The target is phosphoribosylglycinamide formyltransferase from Staphylococcus epidermidis.

Target sequence: MTNIAIFASGSGSNFENIVKHIQTGQLSGINVTALYTDNEGVPCIDRAKNLNIPIHINKPKDFSSKSLYEQHLLKLLSSEEVQWIVLAGYMRLVGQDLLQAYEGRILNIHPSLLPKFKGLDAIGQALESGDTVTGSTVHYVDSGMDTGEIIEQQQCDIKPDDTKEQLEDRVKHLEYELYPRVIAKIIK

Starting minibinder: MTDEERAKILLKKAAEVQMEMIDFMQDNDVEGYLDGNGHPKEGTLLHELYKAFPKAMVAYDKGTIEEAEERFKKLKKAFKKFKKEVLAKQ

Folding the sequences together gives this model.
Amino acid sequence: MTNIAIFASGSGSNFENIVKHIQTGQLSGINVTALYTDNEGVPCIDRAKNLNIPIHINKPKDFSSKSLYEQHLLKLLSSEEVQWIVLAGYMRLVGQDLLQAYEGRILNIHPSLLPKFKGLDAIGQALESGDTVTGSTVHYVDSGMDTGEIIEQQQCDIKPDDTKEQLEDRVKHLEYELYPRVIAKIIK
Amino acid sequence: MTDEERAKILLKKAAEVQMEMIDFMQDNDVEGYLDGNGHPKEGTLLHELYKAFPKAMVAYDKGTIEEAEERFKKLKKAFKKFKKEVLAKQ
């Protein structure tokens, strides 16, 4: 049984999908100790409550530095014997304290075919680009914005008449297959 | 300074703007900038900011480093203007 923590800042749709894969037996050998969020009043909190997952809400602004914020997170992660950090819509860069403590054990999913369309609103970037394909990427986390070693990608079409919402939904649905698959492969 | 070094600096600055924008919107009342679906209202500075970020990042990915730097300056200006307007209404 491998303990993981899932980090999210907003929707938590990938967090919910991962937990449902675990609870239905589609993803075995994984225990989610808690949802870690940097924000109050966001849907990932409601999803965690509905799924009976413990919740840690810790806002970086309540700490005088990023290092103190991350040291606090490390105390929680250590107390729960967390082995892997799984980022699922976590909007903040991971700092040196987390990177050093969890070297090689932090995963992220980003809604583009990295290295394309790093950062905020990757769906909007894809639409602005004129490209005919996009996708999602699971990668290890390093100190940069979406720059860590790629583990696996999956692509989908950008259709000529796609709205942002339509493309976002299409990418999200492929992530629901991609992320549990990579977790099963890498987290053993 | 090489183009690669300039690009690394630009990506770091884009990440800093993104993080600051998230913090600012979490800490301030921006509901008047959002429509009923939670998207930026057309005609607001938030809407203009949300258009500026993808354009800067597409220029980073597909354009010249000079174009990317120019678009990023416009992004920073849009963010500064948005912050100033929100704070003036508080």

All structures and effects on binding here are computed predictions, untested by experiment.

## Design 1: M19E+D61N

The modeled complex suggests that M19E+D61N binds about as well as its parent, the starting binder. On helix 1, E19 keeps methionine's contact with target L93 and adds salt bridges to target K66 and R92. On helix 2, N61 loses aspartate's hydrogen bond to the backbone of target F117. Gains and losses may cancel, and the parent stays.

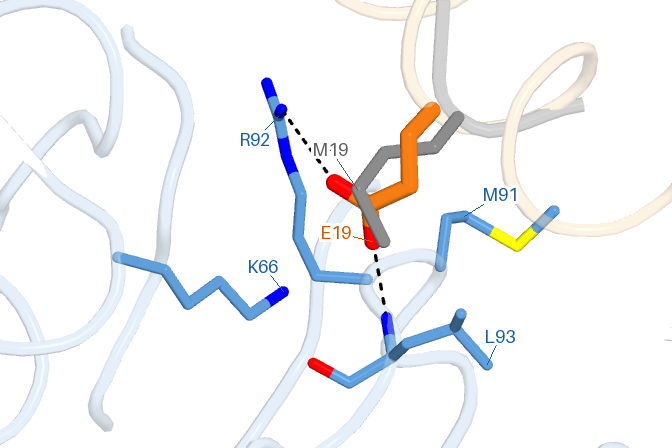
M19E with target K66, M91, R92 and L93, showing the old side chain in gray, the new in orange and target residues in blue. In every panel, a dashed line is a polar contact in that particular model; some don't hold up in repeat predictions, and the text doesn't count them.

## Design 2: Q18F+D23E

For Q18F+D23E, the predicted outcome is a large loss of binding relative to the parent. On the parent's helix 1, Q18 hydrogen-bonds to the backbone of target L120, and D23 pairs with target R92. Phenylalanine cannot make that hydrogen bond, and glutamate moves the charge outward. Either could hurt, but the variant cannot be placed reliably on the target.

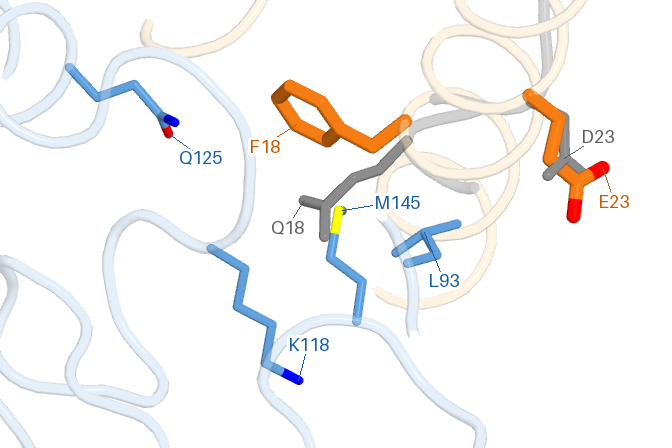
Q18F+D23E with target L93, K118, Q125 and M145.

## Design 3: A14L+I22Y+M57E

With A14L+I22Y+M57E, predicted affinity falls below the parent's. Originally, A14 grazes target M145, I22 rests against target M91, and M57 lies on target Q125. Extra bulk on helix 1 or a new charge on helix 2 might disturb the fit, though the new contacts are too uncertain to tell.

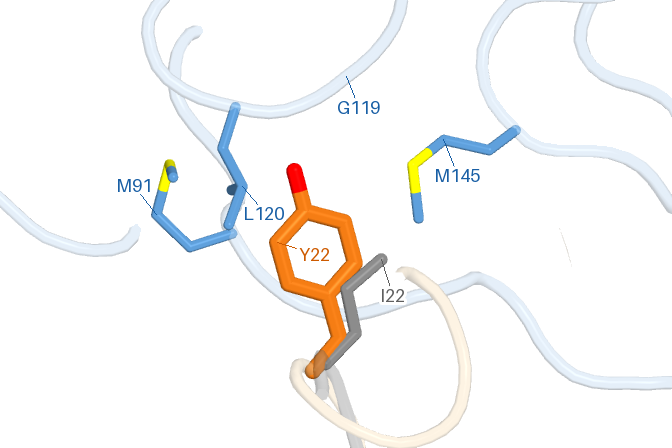
I22Y with target M91, G119, L120 and M145.

## Design 4: L11F+Q26G+D61Q

Introducing L11F+Q26G+D61Q increases predicted affinity, making this the new parent. Binder position 61 trades its bond to target F117 for hydrogen bonds to target D131 and the S129 backbone. A longer, neutral amide may suit a spot near an acidic residue. G26 still bonds to target R92, now through its backbone, while F11, like the leucine before it, has little contact. No single substitution can take the credit.

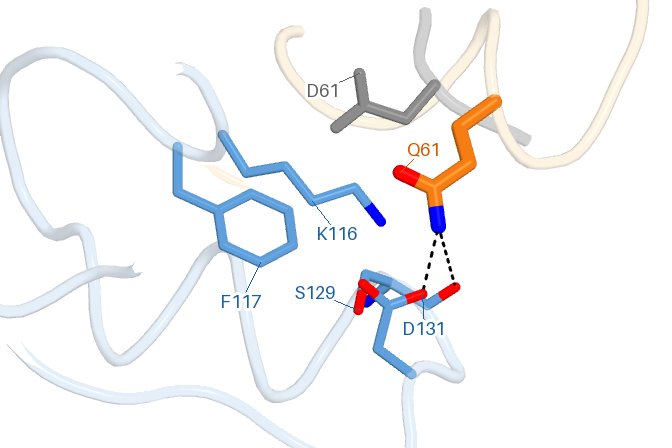
D61Q with target K116, F117, S129 and D131.

## Design 5: F11L+Q61D+K62Q

The F11L+Q61D+K62Q variant is predicted to bind far worse than the parent, and its position on the target is unresolved. Two substitutions restore starting residues, and the third replaces K62, which touches target E128 and S129. Adding an acid while removing a lysine may be unfavorable so near target E128 and D131.

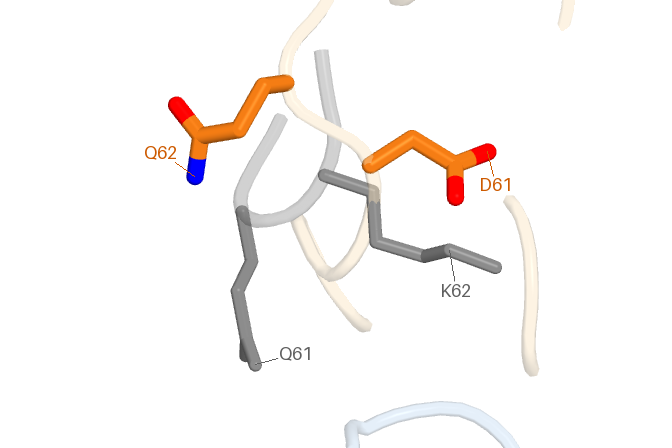
Q61D+K62Q on the binder.

## Design 6: Q18Y+G36D+V58E

Modeling suggests that Q18Y+G36D+V58E greatly loosens binding compared with the parent, leaving no trustworthy arrangement to inspect. An aromatic ring again replaces the glutamine that bonds to target L120. Binder V58 nestles among target F117, Q125, E128 and S129, where glutamate could be repelled by E128. The binder's loop residue G36 has no stable contact to lose.

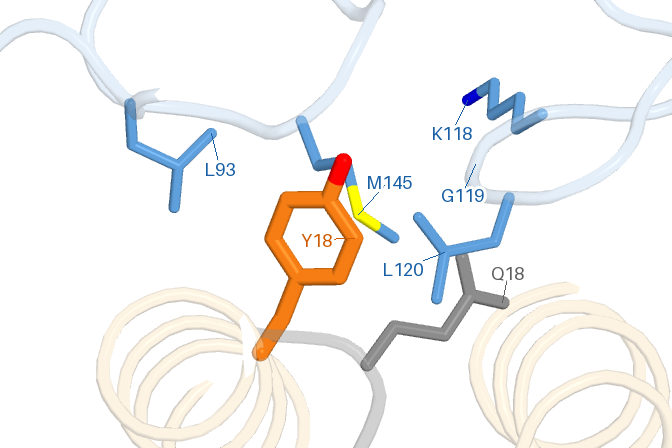
Q18Y with target L93, K118, G119, L120 and M145.

## Design 7: G36F+H39Y+Q61I

The computed binding outcome for G36F+H39Y+Q61I is a large loss against the parent. Isoleucine cannot reproduce the hydrogen bonds from Q61 to target S129 and D131. The larger rings at 36 and 39 could also reshape a binder loop that only brushes the target. Without a dependable model of the complex, both ideas remain guesses.

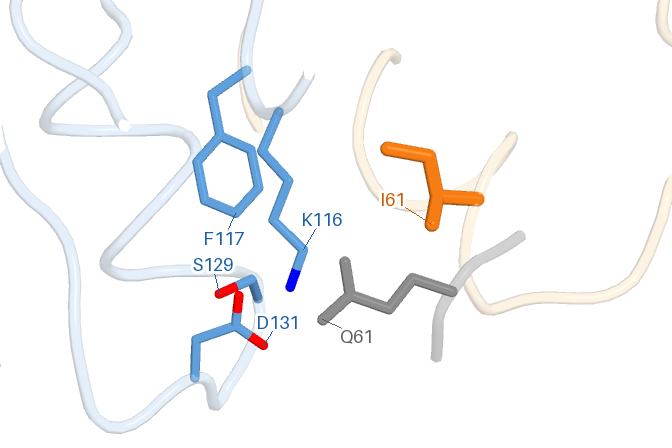
Q61I with target K116, F117, S129 and D131.

## Design 8: A15M+M19L+M57Q

With A15M+M19L+M57Q, expected affinity is severely compromised. In the parent, A15 sits at the edge of target M145, M19 touches target L93 and M145, and M57 meets target Q125. A long side chain at 15 and a branched one at 19 may crowd the patch around M145, while Q57 offers less nonpolar surface. The variant's own contacts are unclear.

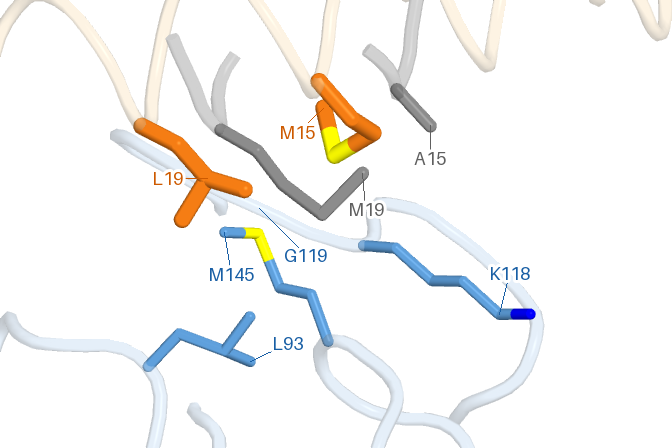
A15M+M19L with target L93, K118, G119 and M145.

## Design 9: K51R+P54N+K62Q

Introducing K51R+P54N+K62Q into helix 2 raises predicted affinity, and all three carry forward. R51 forms a salt bridge with target E128, where lysine had no lasting contact. N54 keeps proline's packing against target G124 and Q125 and adds a hydrogen bond to D121. Binder Q62 bonds to target D131 instead of the E128 backbone.

Hydrogen-bond donors seem to suit this acidic stretch, though F11 also settles onto target K118, M145 and T147. K62Q appeared in design 5 too, so a substitution in a poor combination can still belong in a good one.

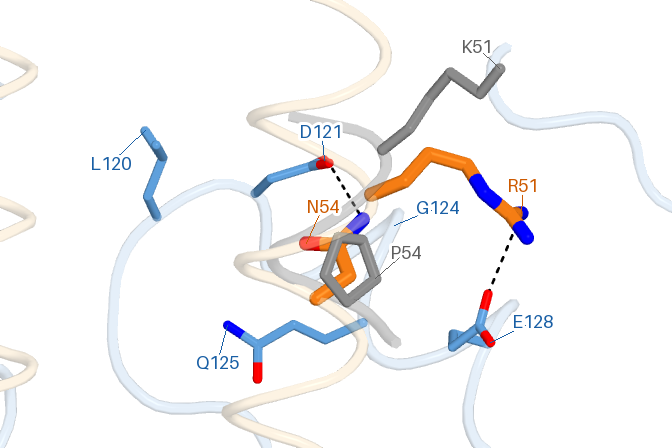
K51R+P54N with target L120, D121, G124, Q125 and E128.

## Design 10: Y50F+N54R+Q62K

The Y50F+N54R+Q62K variant is predicted to perform on par with the parent, which is retained. R54 forms salt bridges with target D121 and E128, but binder R51 loses its own. K62 pairs with target D131 while approaching the like-charged target K116. F50 gives up most of tyrosine's contact with target L120 and D121. The new salt bridges appear to be offset by these costs.

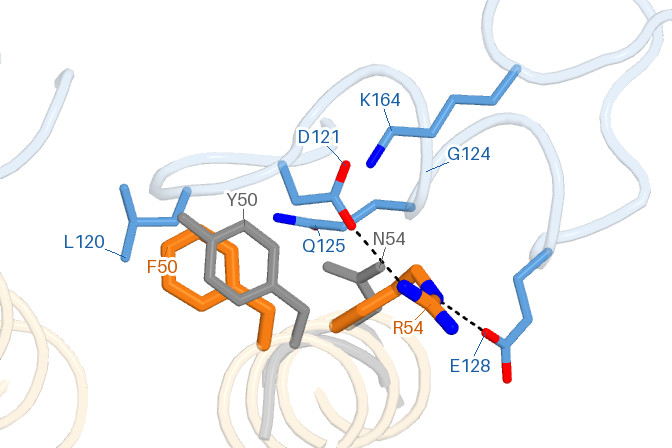
Y50F+N54R with target L120, D121, G124, Q125, E128 and K164.

## Design 11: G26Q+N37H

The modeled complex suggests that G26Q+N37H tightens binding, so it becomes the parent. Where glycine only skims target R92, the restored Q26 hydrogen-bonds to target D38 and R92 and leans on N39. In the binder's loop, H37 turns a glancing contact with target E165 into packing and a hydrogen bond. Both plausibly help by reaching polar partners, and Q26G may have been only a passenger in design 4.

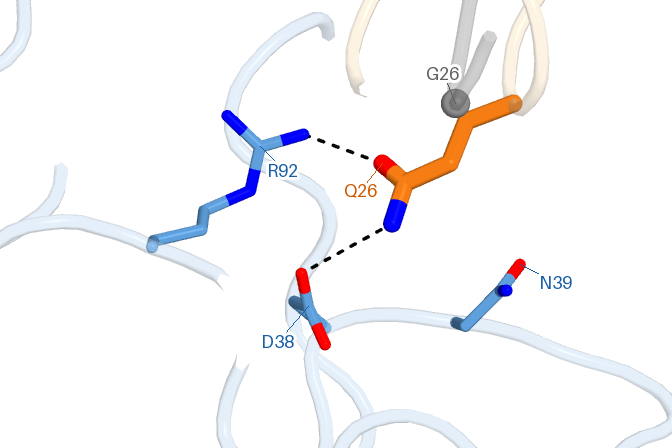
G26Q with target D38, N39 and R92.

## Design 12: I22A+Y50V+F53Y

For I22A+Y50V+F53Y, the predicted result is a large loss of binding against the parent. A22 hardly reaches target M91, where isoleucine packed, and V50 loses contact with target L120. Y53 gains a hydrogen bond to the L120 backbone, but binder Q18 loses its own. The new polar contact probably cannot repay the lost packing and the lost Q18 bond.

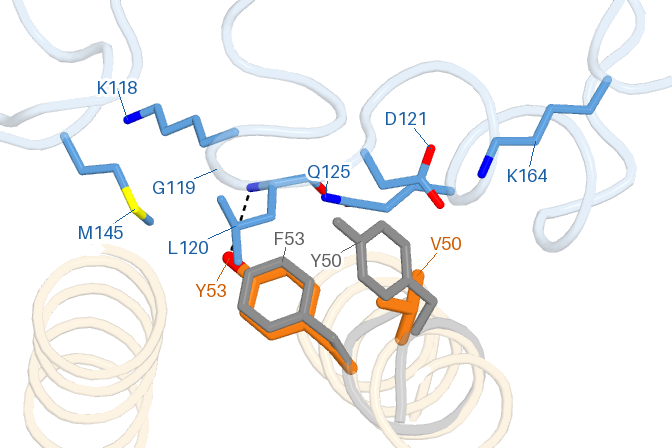
Y50V+F53Y with target residues including G119, L120, D121 and Q125.

## Design 13: H37Y+Y50Q

With H37Y+Y50Q, predicted affinity is essentially unaltered, and the parent stays. Y37 still touches target E165 but lacks histidine's hydrogen bond. Q50 keeps contact with target D121 and releases L120, which binder I22 now touches, perhaps in compensation. Neither the bond at 37 nor the ring at 50 seems indispensable.

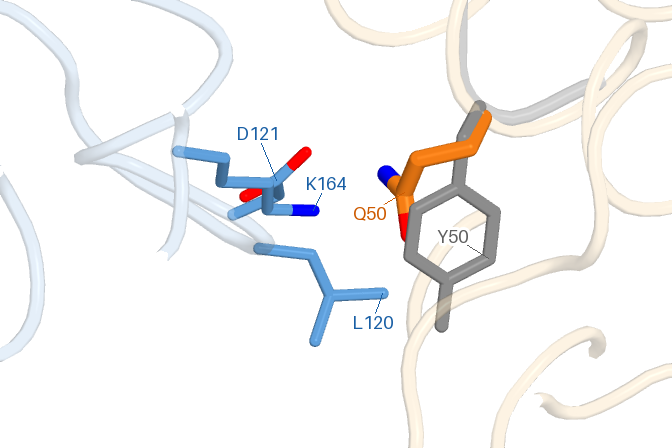
Y50Q with target L120, D121 and K164.

## Design 14: H37Y+H39D+N54R

The H37Y+H39D+N54R variant is expected to bind worse than the parent. H39 lies against target K164 and E165 and hydrogen-bonds to E168, whereas D39 puts a negative charge beside that glutamate. Y37 loses its hold on target E165, and R54 pairs with target D121 as R51 lets go of target E128. H37Y and N54R each appeared in neutral designs, so H39D is the likeliest cause, although it is never tested alone.

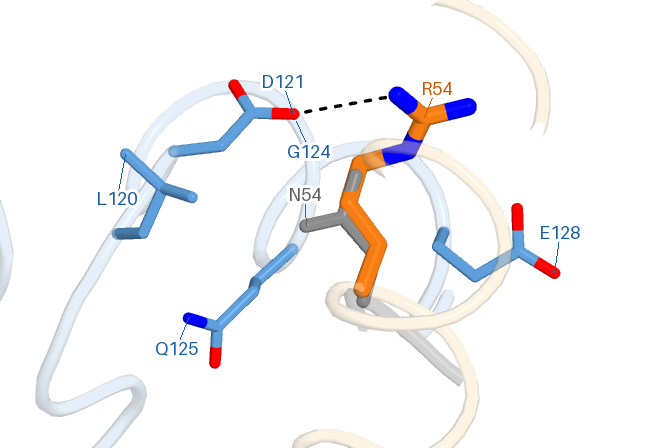
N54R with target L120, D121, G124, Q125 and E128.

## What this target wants

The best overall is design 11, predicted to bind far better than the start. It carries L11F+N37H+K51R+P54N+D61Q+K62Q.

Final sequence: MTDEERAKILFKKAAEVQMEMIDFMQDNDVEGYLDGHGHPKEGTLLHELYRAFNKAMVAYQQGTIEEAEERFKKLKKAFKKFKKEVLAKQ

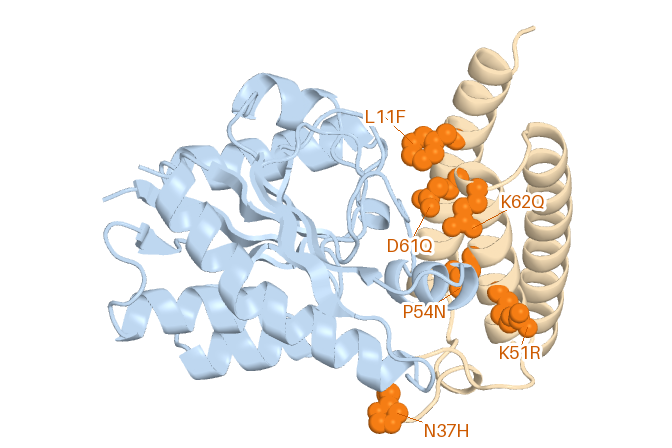
The final complex, with the target pale blue, the binder pale orange and side chains that differ from the start as orange spheres.

On binder helix 1, the predictions favor nonpolar packing: F11 and a small A15 against target M145, I22 against target M91, and M19 against target L93, though glutamate is tolerated at 19 in one combination. Polar anchors accompany them, with Q18 bonding to the target's L120 backbone, and D23 and Q26 engaging target R92.

On helix 2, they favor Y50 and F53 against target L120, and M57 and V58 against target Q125. Hydrogen-bond donors R51, N54 and Q62 meet target E128, D121 and D131, respectively, while Q61 bonds to the target's F117 backbone in the final model. In the loop, H37 and H39 partner target E165 and E168.

The predictions disfavor combinations that put aromatics at binder position 18, shrink or enlarge I22, or place acids at 39 or 58, beside target glutamates. Each of these warnings is an inference from substitutions made together.